# Minibinder variants against ketohydroxyglutarate aldolase

The target is ketohydroxyglutarate aldolase from Streptomycetaceae.

Target sequence: MTEVPRVDVVLSVDPGRFAETIRAAQAAGLTVTSEQPLIGTAAGTIAEDRIPLLRAVDGVEAVERDRTIRLPPPESPVQ

Starting binder sequence: SRVREVVREIIEYAEEFRRMGLTEARKIHLKKMERTLEEYEEGGISSEEAYRKLLRTAERARRILERARARQ

Modelled complex:
Amino acid sequence: MTEVPRVDVVLSVDPGRFAETIRAAQAAGLTVTSEQPLIGTAAGTIAEDRIPLLRAVDGVEAVERDRTIRLPPPESPVQ
Amino acid sequence: SRVREVVREIIEYAEEFRRMGLTEARKIHLKKMERTLEEYEEGGISSEEAYRKLLRTAERARRILERARARQ
């Protein structure tokens, strides 16, 4: 199979440029499933190998895969 | 330590996001924190670099929380 699997992602974007940033993200391959324009977040799907392109879109502040979150133990080495 | 204090701040903001139903904001910030701590634990960045990355994550989380509270 030559197709790259699509994955769920969540994004933080600059709310002052939300609409233009989302259009650029869609051009990079993002399919949007939800938006919260006033707080500057969105959710969607994208081909896994396009995540670096999505992170590079001007106005996109963060992109994370929507998967199980692992927190460090309370006695982590960050003490 | 500075790192531990900022981690606690991020977790507190994530709990506020959970209470407000802001699932995307919670995921964004907890996942970013997890990636930073993994880099630090693996020796890929110093404690100072980890602190600065975590501080930026906390600042972004705080801004989003403030916007969300303004909508309440």
């Amino acid at each position: 199979m030559t197709e790259v699997p699509r994955v769920d992602v969540v994004l933080s974007v600059d709310p002052g440029r939300f609409a233009e940033t989302i259009r650029a993200a869609q051009a990079a391959g993002l399919t949007v499933t939800s938006e919260q324009p006033l707080i500057g977040t969105a959710a969607g799907t994208i081909a896994e190998d396009r995540i670096p392109l999505l992170r590079a879109v001007d106005g996109v502040e963060a992109v994370e895969r929507d998967r199980t979150i692992r927190l460090p133990p309370p006695e982590s080495p960050v003490q | 330590s500075r790192v531990r204090e900022v981690v606690r701040e991020i977790i507190e903001y994530a709990e506020e996001f959970r209470r407000m139903g802001l699932t995307e904001a919670r995921k964004i910030h907890l996942k970013k924190m997890e990636r930073t701590l993994e880099e630090y634990e693996e020796g890929g960045i110093s404690s100072e670099e980890a602190y600065r990355k975590l501080l930026r994550t906390a600042e972004r989380a705080r801004r989003i929380l403030e916007r969300a509270r303004a909508r309440q």

All structures and binding effects described here are computed, not measured.

## Y to V at position 40

With Y to V at position 40, in the binder's second helix, affinity is predicted to stay put. Y40 rests against target V78, while the shorter valine finds no lasting partner, suggesting that this contact adds little. The starting sequence remains the working design.

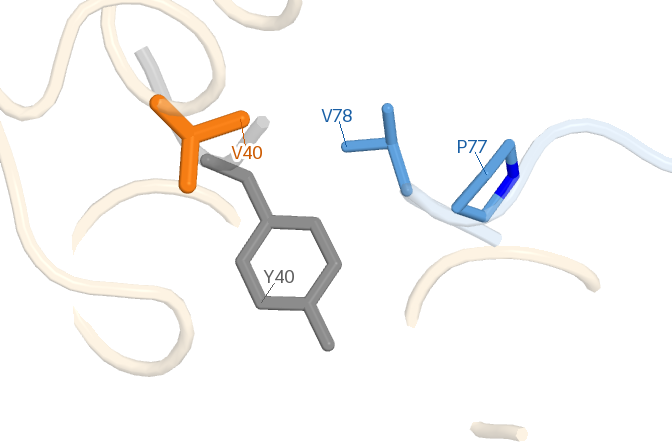
Y to V at position 40 near target P77 and V78, with the old side chain gray, the new one orange and target residues blue. These views use one predicted model apiece and draw its polar contacts as dashes; the text follows the consensus of the predictions, so the two can differ.

## R to G at position 71

The mutant with R to G at position 71, in the third helix, has a predicted grip no tighter or looser than before. Removing the side chain ends its contact with target L38, which seems dispensable. The working design keeps R71.

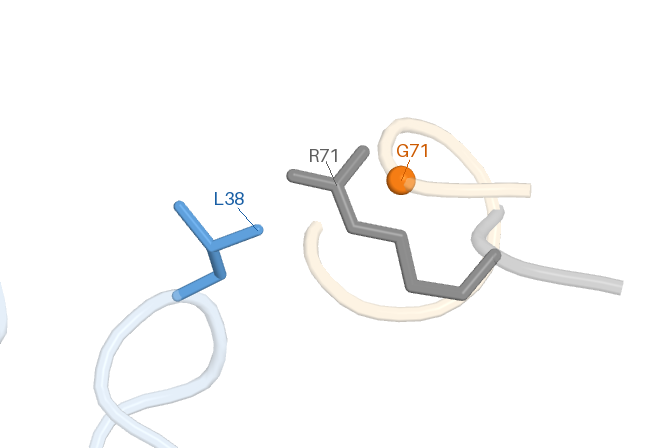
R to G at position 71, beside target L38.

## R to K at position 4

Modeled here is R to K at position 4, in the first helix, and it appears to leave binding unaffected. Lysine keeps the charge but loses arginine's hydrogen bond to the backbone of target P74 and its contact with target Q79. Neither seems important, and R4 stays.

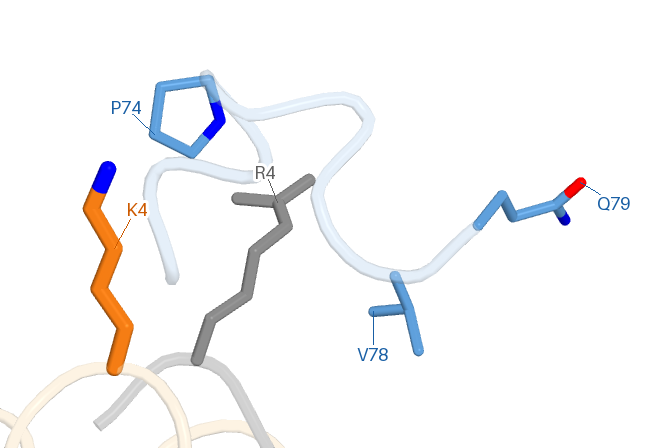
R to K at position 4, with target P74, V78 and Q79.

## E to R at position 24

With E to R at position 24, in the second helix, affinity is expected to decrease. E24 lies against target V10 and A43 and hydrogen-bonds to target S34 and Q36, all on strands. The mutant cannot be placed reliably, so its contacts are unknown, but a long, positive side chain may fit this site poorly. E24 is retained.

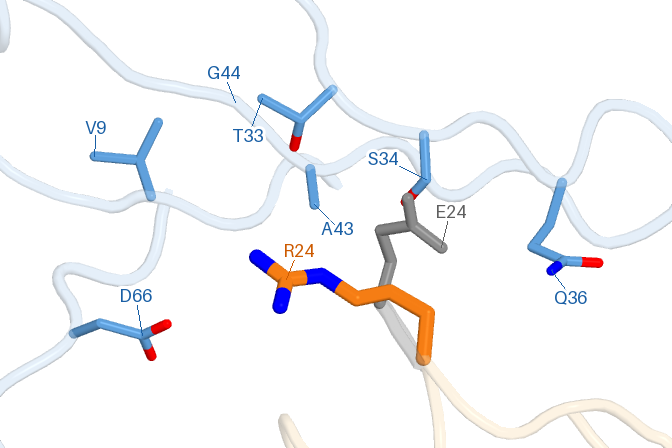
E to R at position 24, among target S34, Q36 and A43.

## A to L at position 25, K to A at position 31, R to V at position 67

The mutant combining A to L at position 25, K to A at position 31 and R to V at position 67 has a looser predicted grip. Beforehand, in the second helix, A25 grazes target T41 and K31 meets target E64 and I69. Binder R67, in the third helix, contacts target P15 and I39 and hydrogen-bonds to the I39 backbone. No dependable arrangement emerges for the mutant, and no single change can be blamed. None is kept.

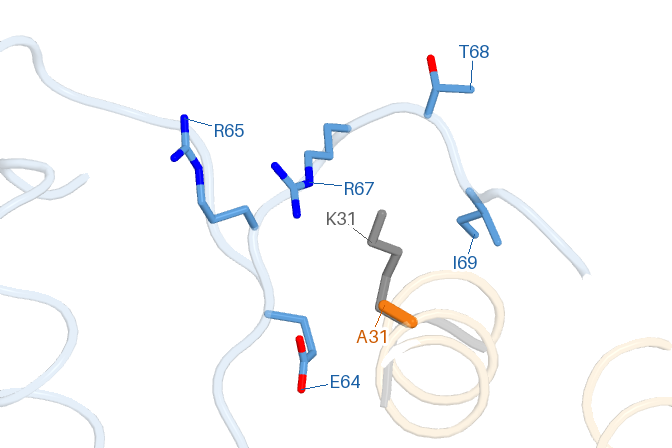
K to A at position 31, with the mutant laid onto the earlier design's pose near target E64, R67 and I69.

## R to E at position 67

Modeling R to E at binder position 67 suggests impaired binding. The mutant's placement is uncertain, but glutamate reverses the charge, and its side chain cannot donate a hydrogen bond to the backbone of target I39 as arginine can. Losing that hold on the target loop is a plausible cause. Binder R67 stays.

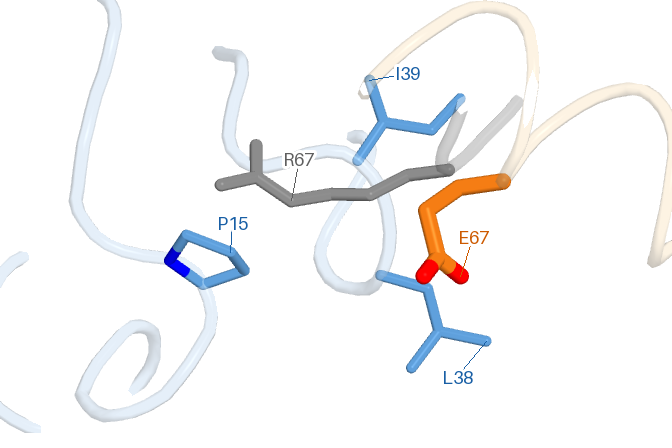
R to E at binder position 67, with target P15, L38 and I39.

## K to F at position 31

With K to F at position 31, affinity is predicted to increase greatly. Lysine touches target E64 and I69 but puts a positive charge near target R67. Phenylalanine keeps those partners and also spreads across target R65, D66 and R67, so broader packing and relief of repulsion may both help. Elsewhere, binder R26 gains contact with target I69, and binder E24 loses its hydrogen bond to target Q36. This mutant becomes the working design.

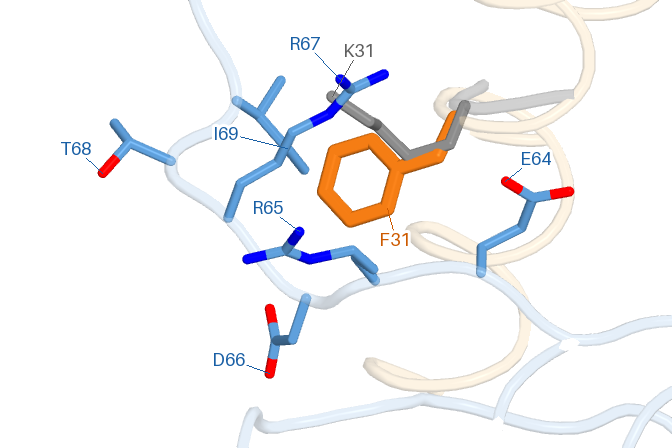
K to F at position 31, along target E64 through I69.

## E to S at position 24, F to R at position 31, A to T at position 68

The mutant with E to S at position 24, F to R at position 31 and A to T at position 68 has a far looser predicted grip. In the working design, E24 meets target V10 and S34, F31 covers the stretch around target R67, and A68, in the third helix, brushes target I39. The mutant settles into no reliable position. Restoring positive charge near target R67 may hurt, but the changes cannot be separated, and all are dropped.

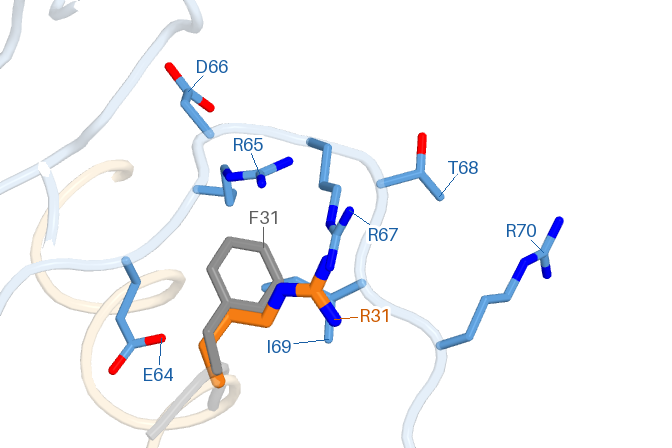
F to R at position 31, along target E64 through R70.

## E to Q at position 34

The modeled change is E to Q at position 34, in the second helix, and it appears to impair binding. In the working design, E34 forms a salt bridge with target R67. Neutral glutamine instead lies against target R70 and hydrogen-bonds to its backbone, apparently a poor exchange for the charge pair. E34 stays.

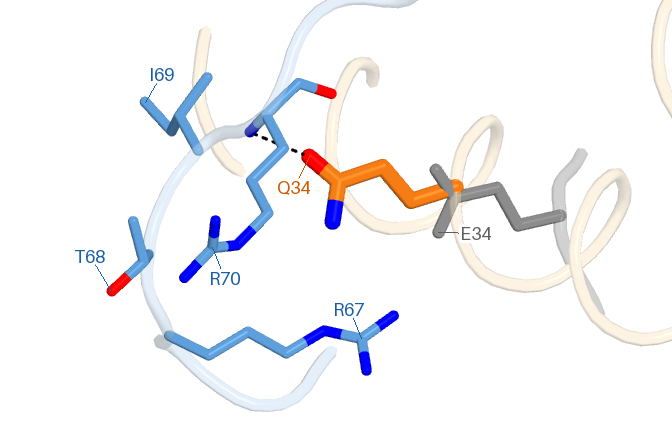
E to Q at position 34, near target R67 and R70.

## R to Y at position 26

With R to Y at position 26, in the second helix, affinity is expected to fall. Both the flexible, charged arginine and the aromatic tyrosine lean on target I69, so the contacts do not explain the loss. R26 is retained.

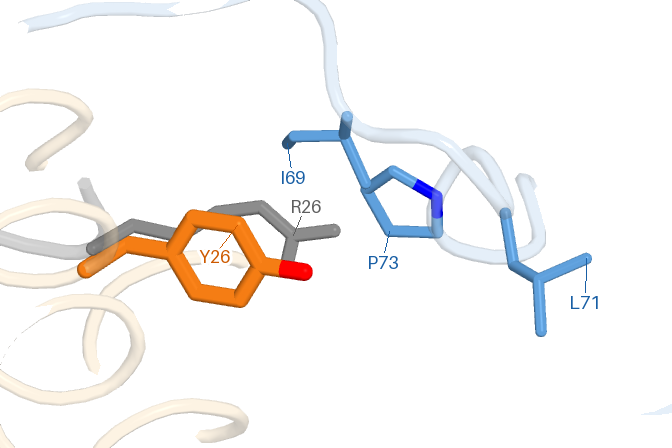
R to Y at position 26, with target I69, L71 and P73.

## I to Q at position 28, L to Y at position 30, R to L at position 67

The mutant carrying I to Q at position 28, L to Y at position 30 and R to L at position 67 has a much looser computed grip. I28, in the second helix, sits on target strand residues V10, L11, S12 and T41. Glutamine loses T41 and adds a hydrogen bond to S12. Nearby, Y30 gives up leucine's contact with target I69.

Binder L67 only skims target L38 and I39, without arginine's backbone hydrogen bond. Binder R60 gains contact with target S12, while binder E24 leaves target V10. The damage could come from several places, and the working design is unchanged.

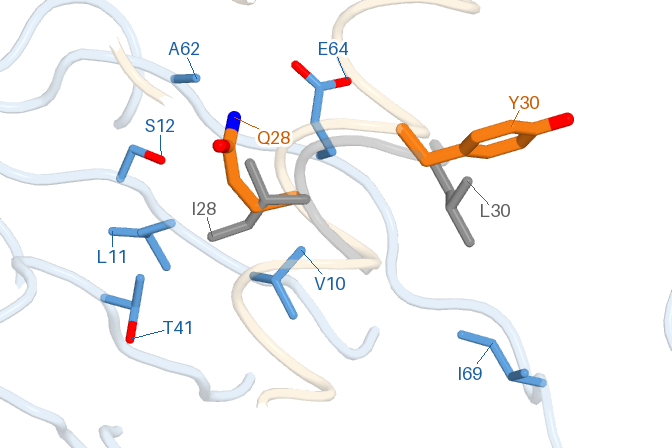
I to Q at position 28 and L to Y at position 30, with target V10, L11, S12, T41 and I69.

## R to E at position 35

Modeling R to E at position 35, in the second helix, points to severely impaired binding. R35 forms a salt bridge with target E64, despite lying close to the positive target R55. Glutamate faces E64 with a like charge instead. This switch from attraction to repulsion probably explains the loss, even though binder E24 regains its hydrogen bond to target Q36. R35 stays.

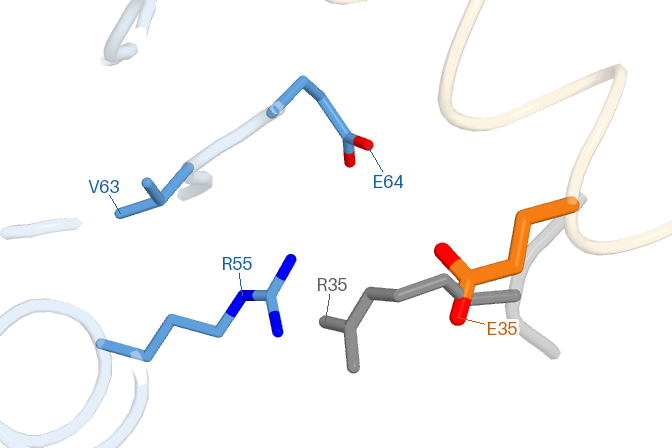
R to E at position 35, near target R55, V63 and E64.

## K to E at position 32

With K to E at position 32, in the second helix, affinity is predicted to increase. Both side chains touch target E64, and binder F31 loses contact with target R65. These contacts do not account for the gain, especially as the change puts one acid beside another. E32 enters the working design.

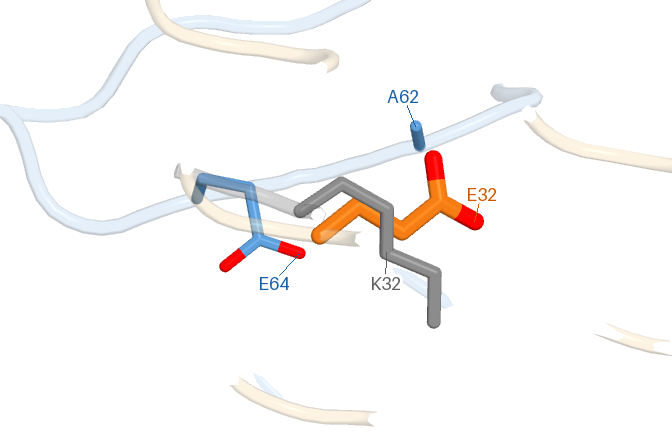
K to E at position 32, beside target A62 and E64.

## E to T at position 24

The mutant with E to T at position 24 has a tighter predicted grip. In the current working design, glutamate touches target V10 and hydrogen-bonds to target S34 and Q36. Threonine gives up those bonds and nestles against target V10 and T41. A compact, branched side chain may suit this strand surface better than the longer glutamate or arginine. T24 is carried forward.

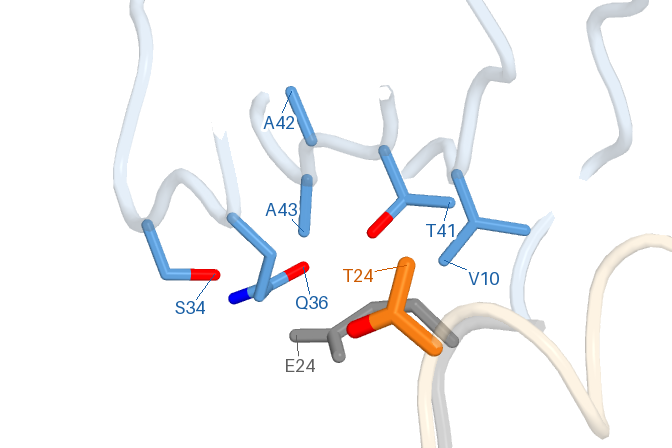
E to T at position 24, with target V10, S34, Q36 and T41.

## I to L at position 28

Modeled here is I to L at position 28, which appears to leave binding about the same. Leucine keeps target V10, L11 and S12 but trades target T41 for A62 and E64. Binder T24, K27 and F31 pick up target A42, V10 and R65, respectively, while binder R60 loses a salt bridge with target E61. Gains and losses may cancel, and the working design is unchanged.

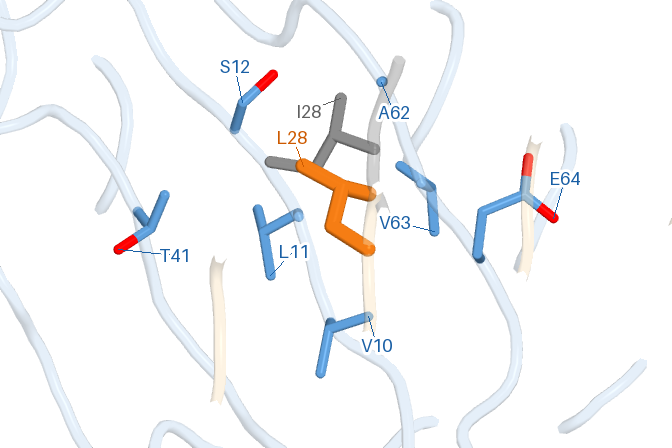
I to L at position 28, among target V10, L11, S12, T41, A62 and E64.

## K to N at position 27, I to L at position 28, F to N at position 31

With K to N at position 27, I to L at position 28 and F to N at position 31, all in the second helix, affinity is expected to rise. N27 replaces lysine's salt bridge to target D66 with a hydrogen bond, and L28 again reaches target A62 and E64. N31 loses the ring's contact with target D66, still touches target E64, R67 and I69, and hydrogen-bonds to the backbone of target R65 and R67.

Binder I11 and L30 gain contact with target L71, and binder T24 with target A42. Binder E34 loses its salt bridge to target R67, and binder R60 its backbone hydrogen bond and packing with target E61. Since L28 alone makes little difference, the asparagines probably contribute, though neither is tested alone. All three changes join the working design.

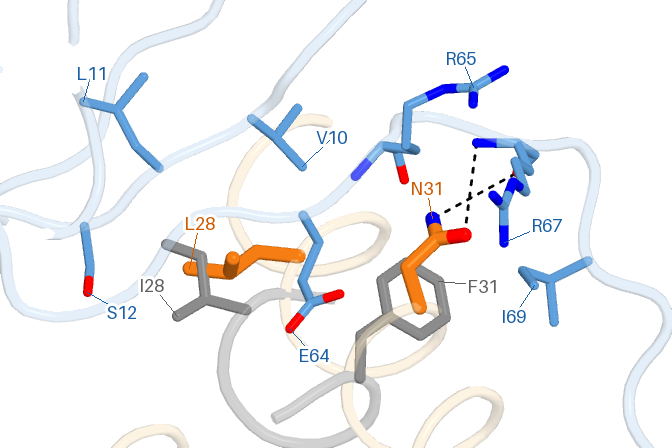
I to L at position 28 and F to N at position 31, with target V10, S12, E64, R65, R67 and I69.

## F to M at position 17

The mutant with F to M at position 17, in the first helix, has a predicted grip much like the working design's. Neither hydrophobic side chain engages the target consistently, which fits that outcome. F17 stays.

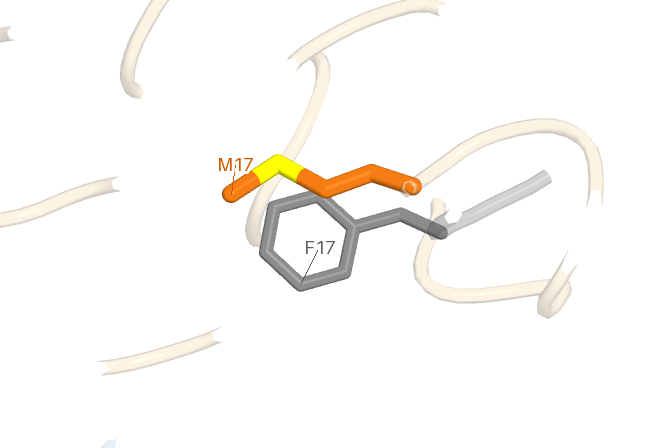
F to M at position 17, with no target residue close enough to be drawn.

## L to F at position 28

Modeling L to F at position 28 indicates greatly impaired binding. Phenylalanine keeps all of leucine's partners and adds target V63, while binder E38 gains a salt bridge with target R67. The contacts alone do not explain the loss, though the rigid ring may be too bulky for a site that accepts isoleucine and leucine. L28 is retained.

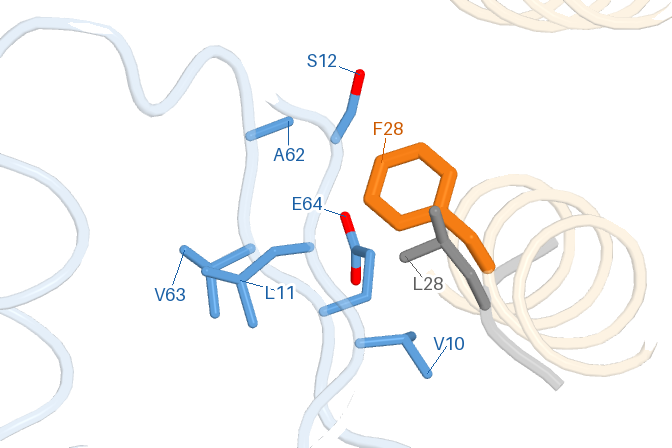
L to F at position 28, among target V10, L11, S12, A62, V63 and E64.

## R to E at position 4, T to S at position 24, N to P at position 31

With R to E at position 4, T to S at position 24 and N to P at position 31, affinity is predicted to drop sharply. Position 4 shifts from target E75 to V78. Serine, lacking threonine's methyl group, only grazes the surface around target V10 and T41. P31 still touches target E64 and I69 but loses the hydrogen bonds to the target backbone, and binder E34 loses contact with target I69. Proline may also distort the second helix, although its effect is not isolated. None of the changes is kept.

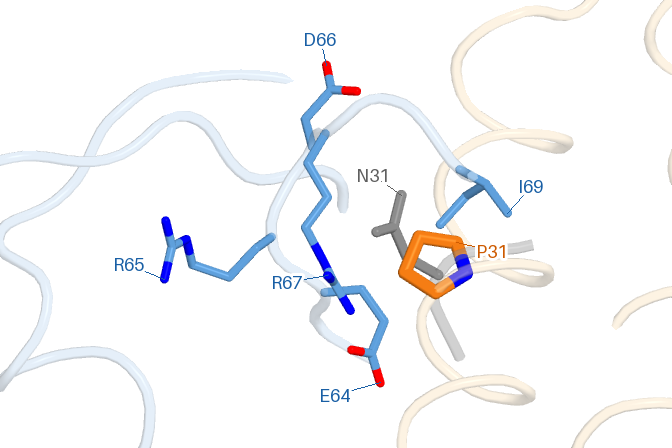
N to P at position 31, with target E64, R65, D66, R67 and I69.

## The resulting design and what the target favors

The best design overall comes from the mutant that introduces N27, L28 and N31 together, and it also carries T24 and E32. It is predicted to bind far better than the starting design, with a confidently modeled interface.

Final binder sequence: SRVREVVREIIEYAEEFRRMGLTTARNLHLNEMERTLEEYEEGGISSEEAYRKLLRTAERARRILERARARQ

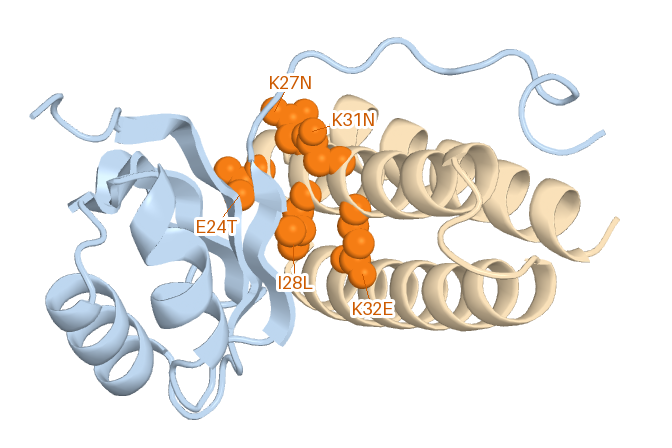
The whole final complex, with the target pale blue, the binder pale orange and side chains that differ from the start as orange spheres.

The predictions favor an interface carried mainly by the binder's second helix. Against the target strands around V10, they prefer a compact threonine at position 24 and an aliphatic leucine or isoleucine at 28. Position 31 does best with a neutral side chain that engages the stretch from target E64 to I69, either phenylalanine through packing or, alongside N27 and L28, asparagine through backbone hydrogen bonds. Arginine is favored at 35, paired with target E64, and at binder position 67, against the target's I39 loop. Glutamate is preferred to glutamine at 34, and binder R26 and E32 are favored for reasons the contacts leave open.

The predictions argue against arginine at 24, phenylalanine at 28 and glutamate at 35 or 67. Alanine, arginine and proline at 31 are also suspect, although each appears only with other changes. The single changes at binder positions 4, 17, 40 and 71 make little computed difference.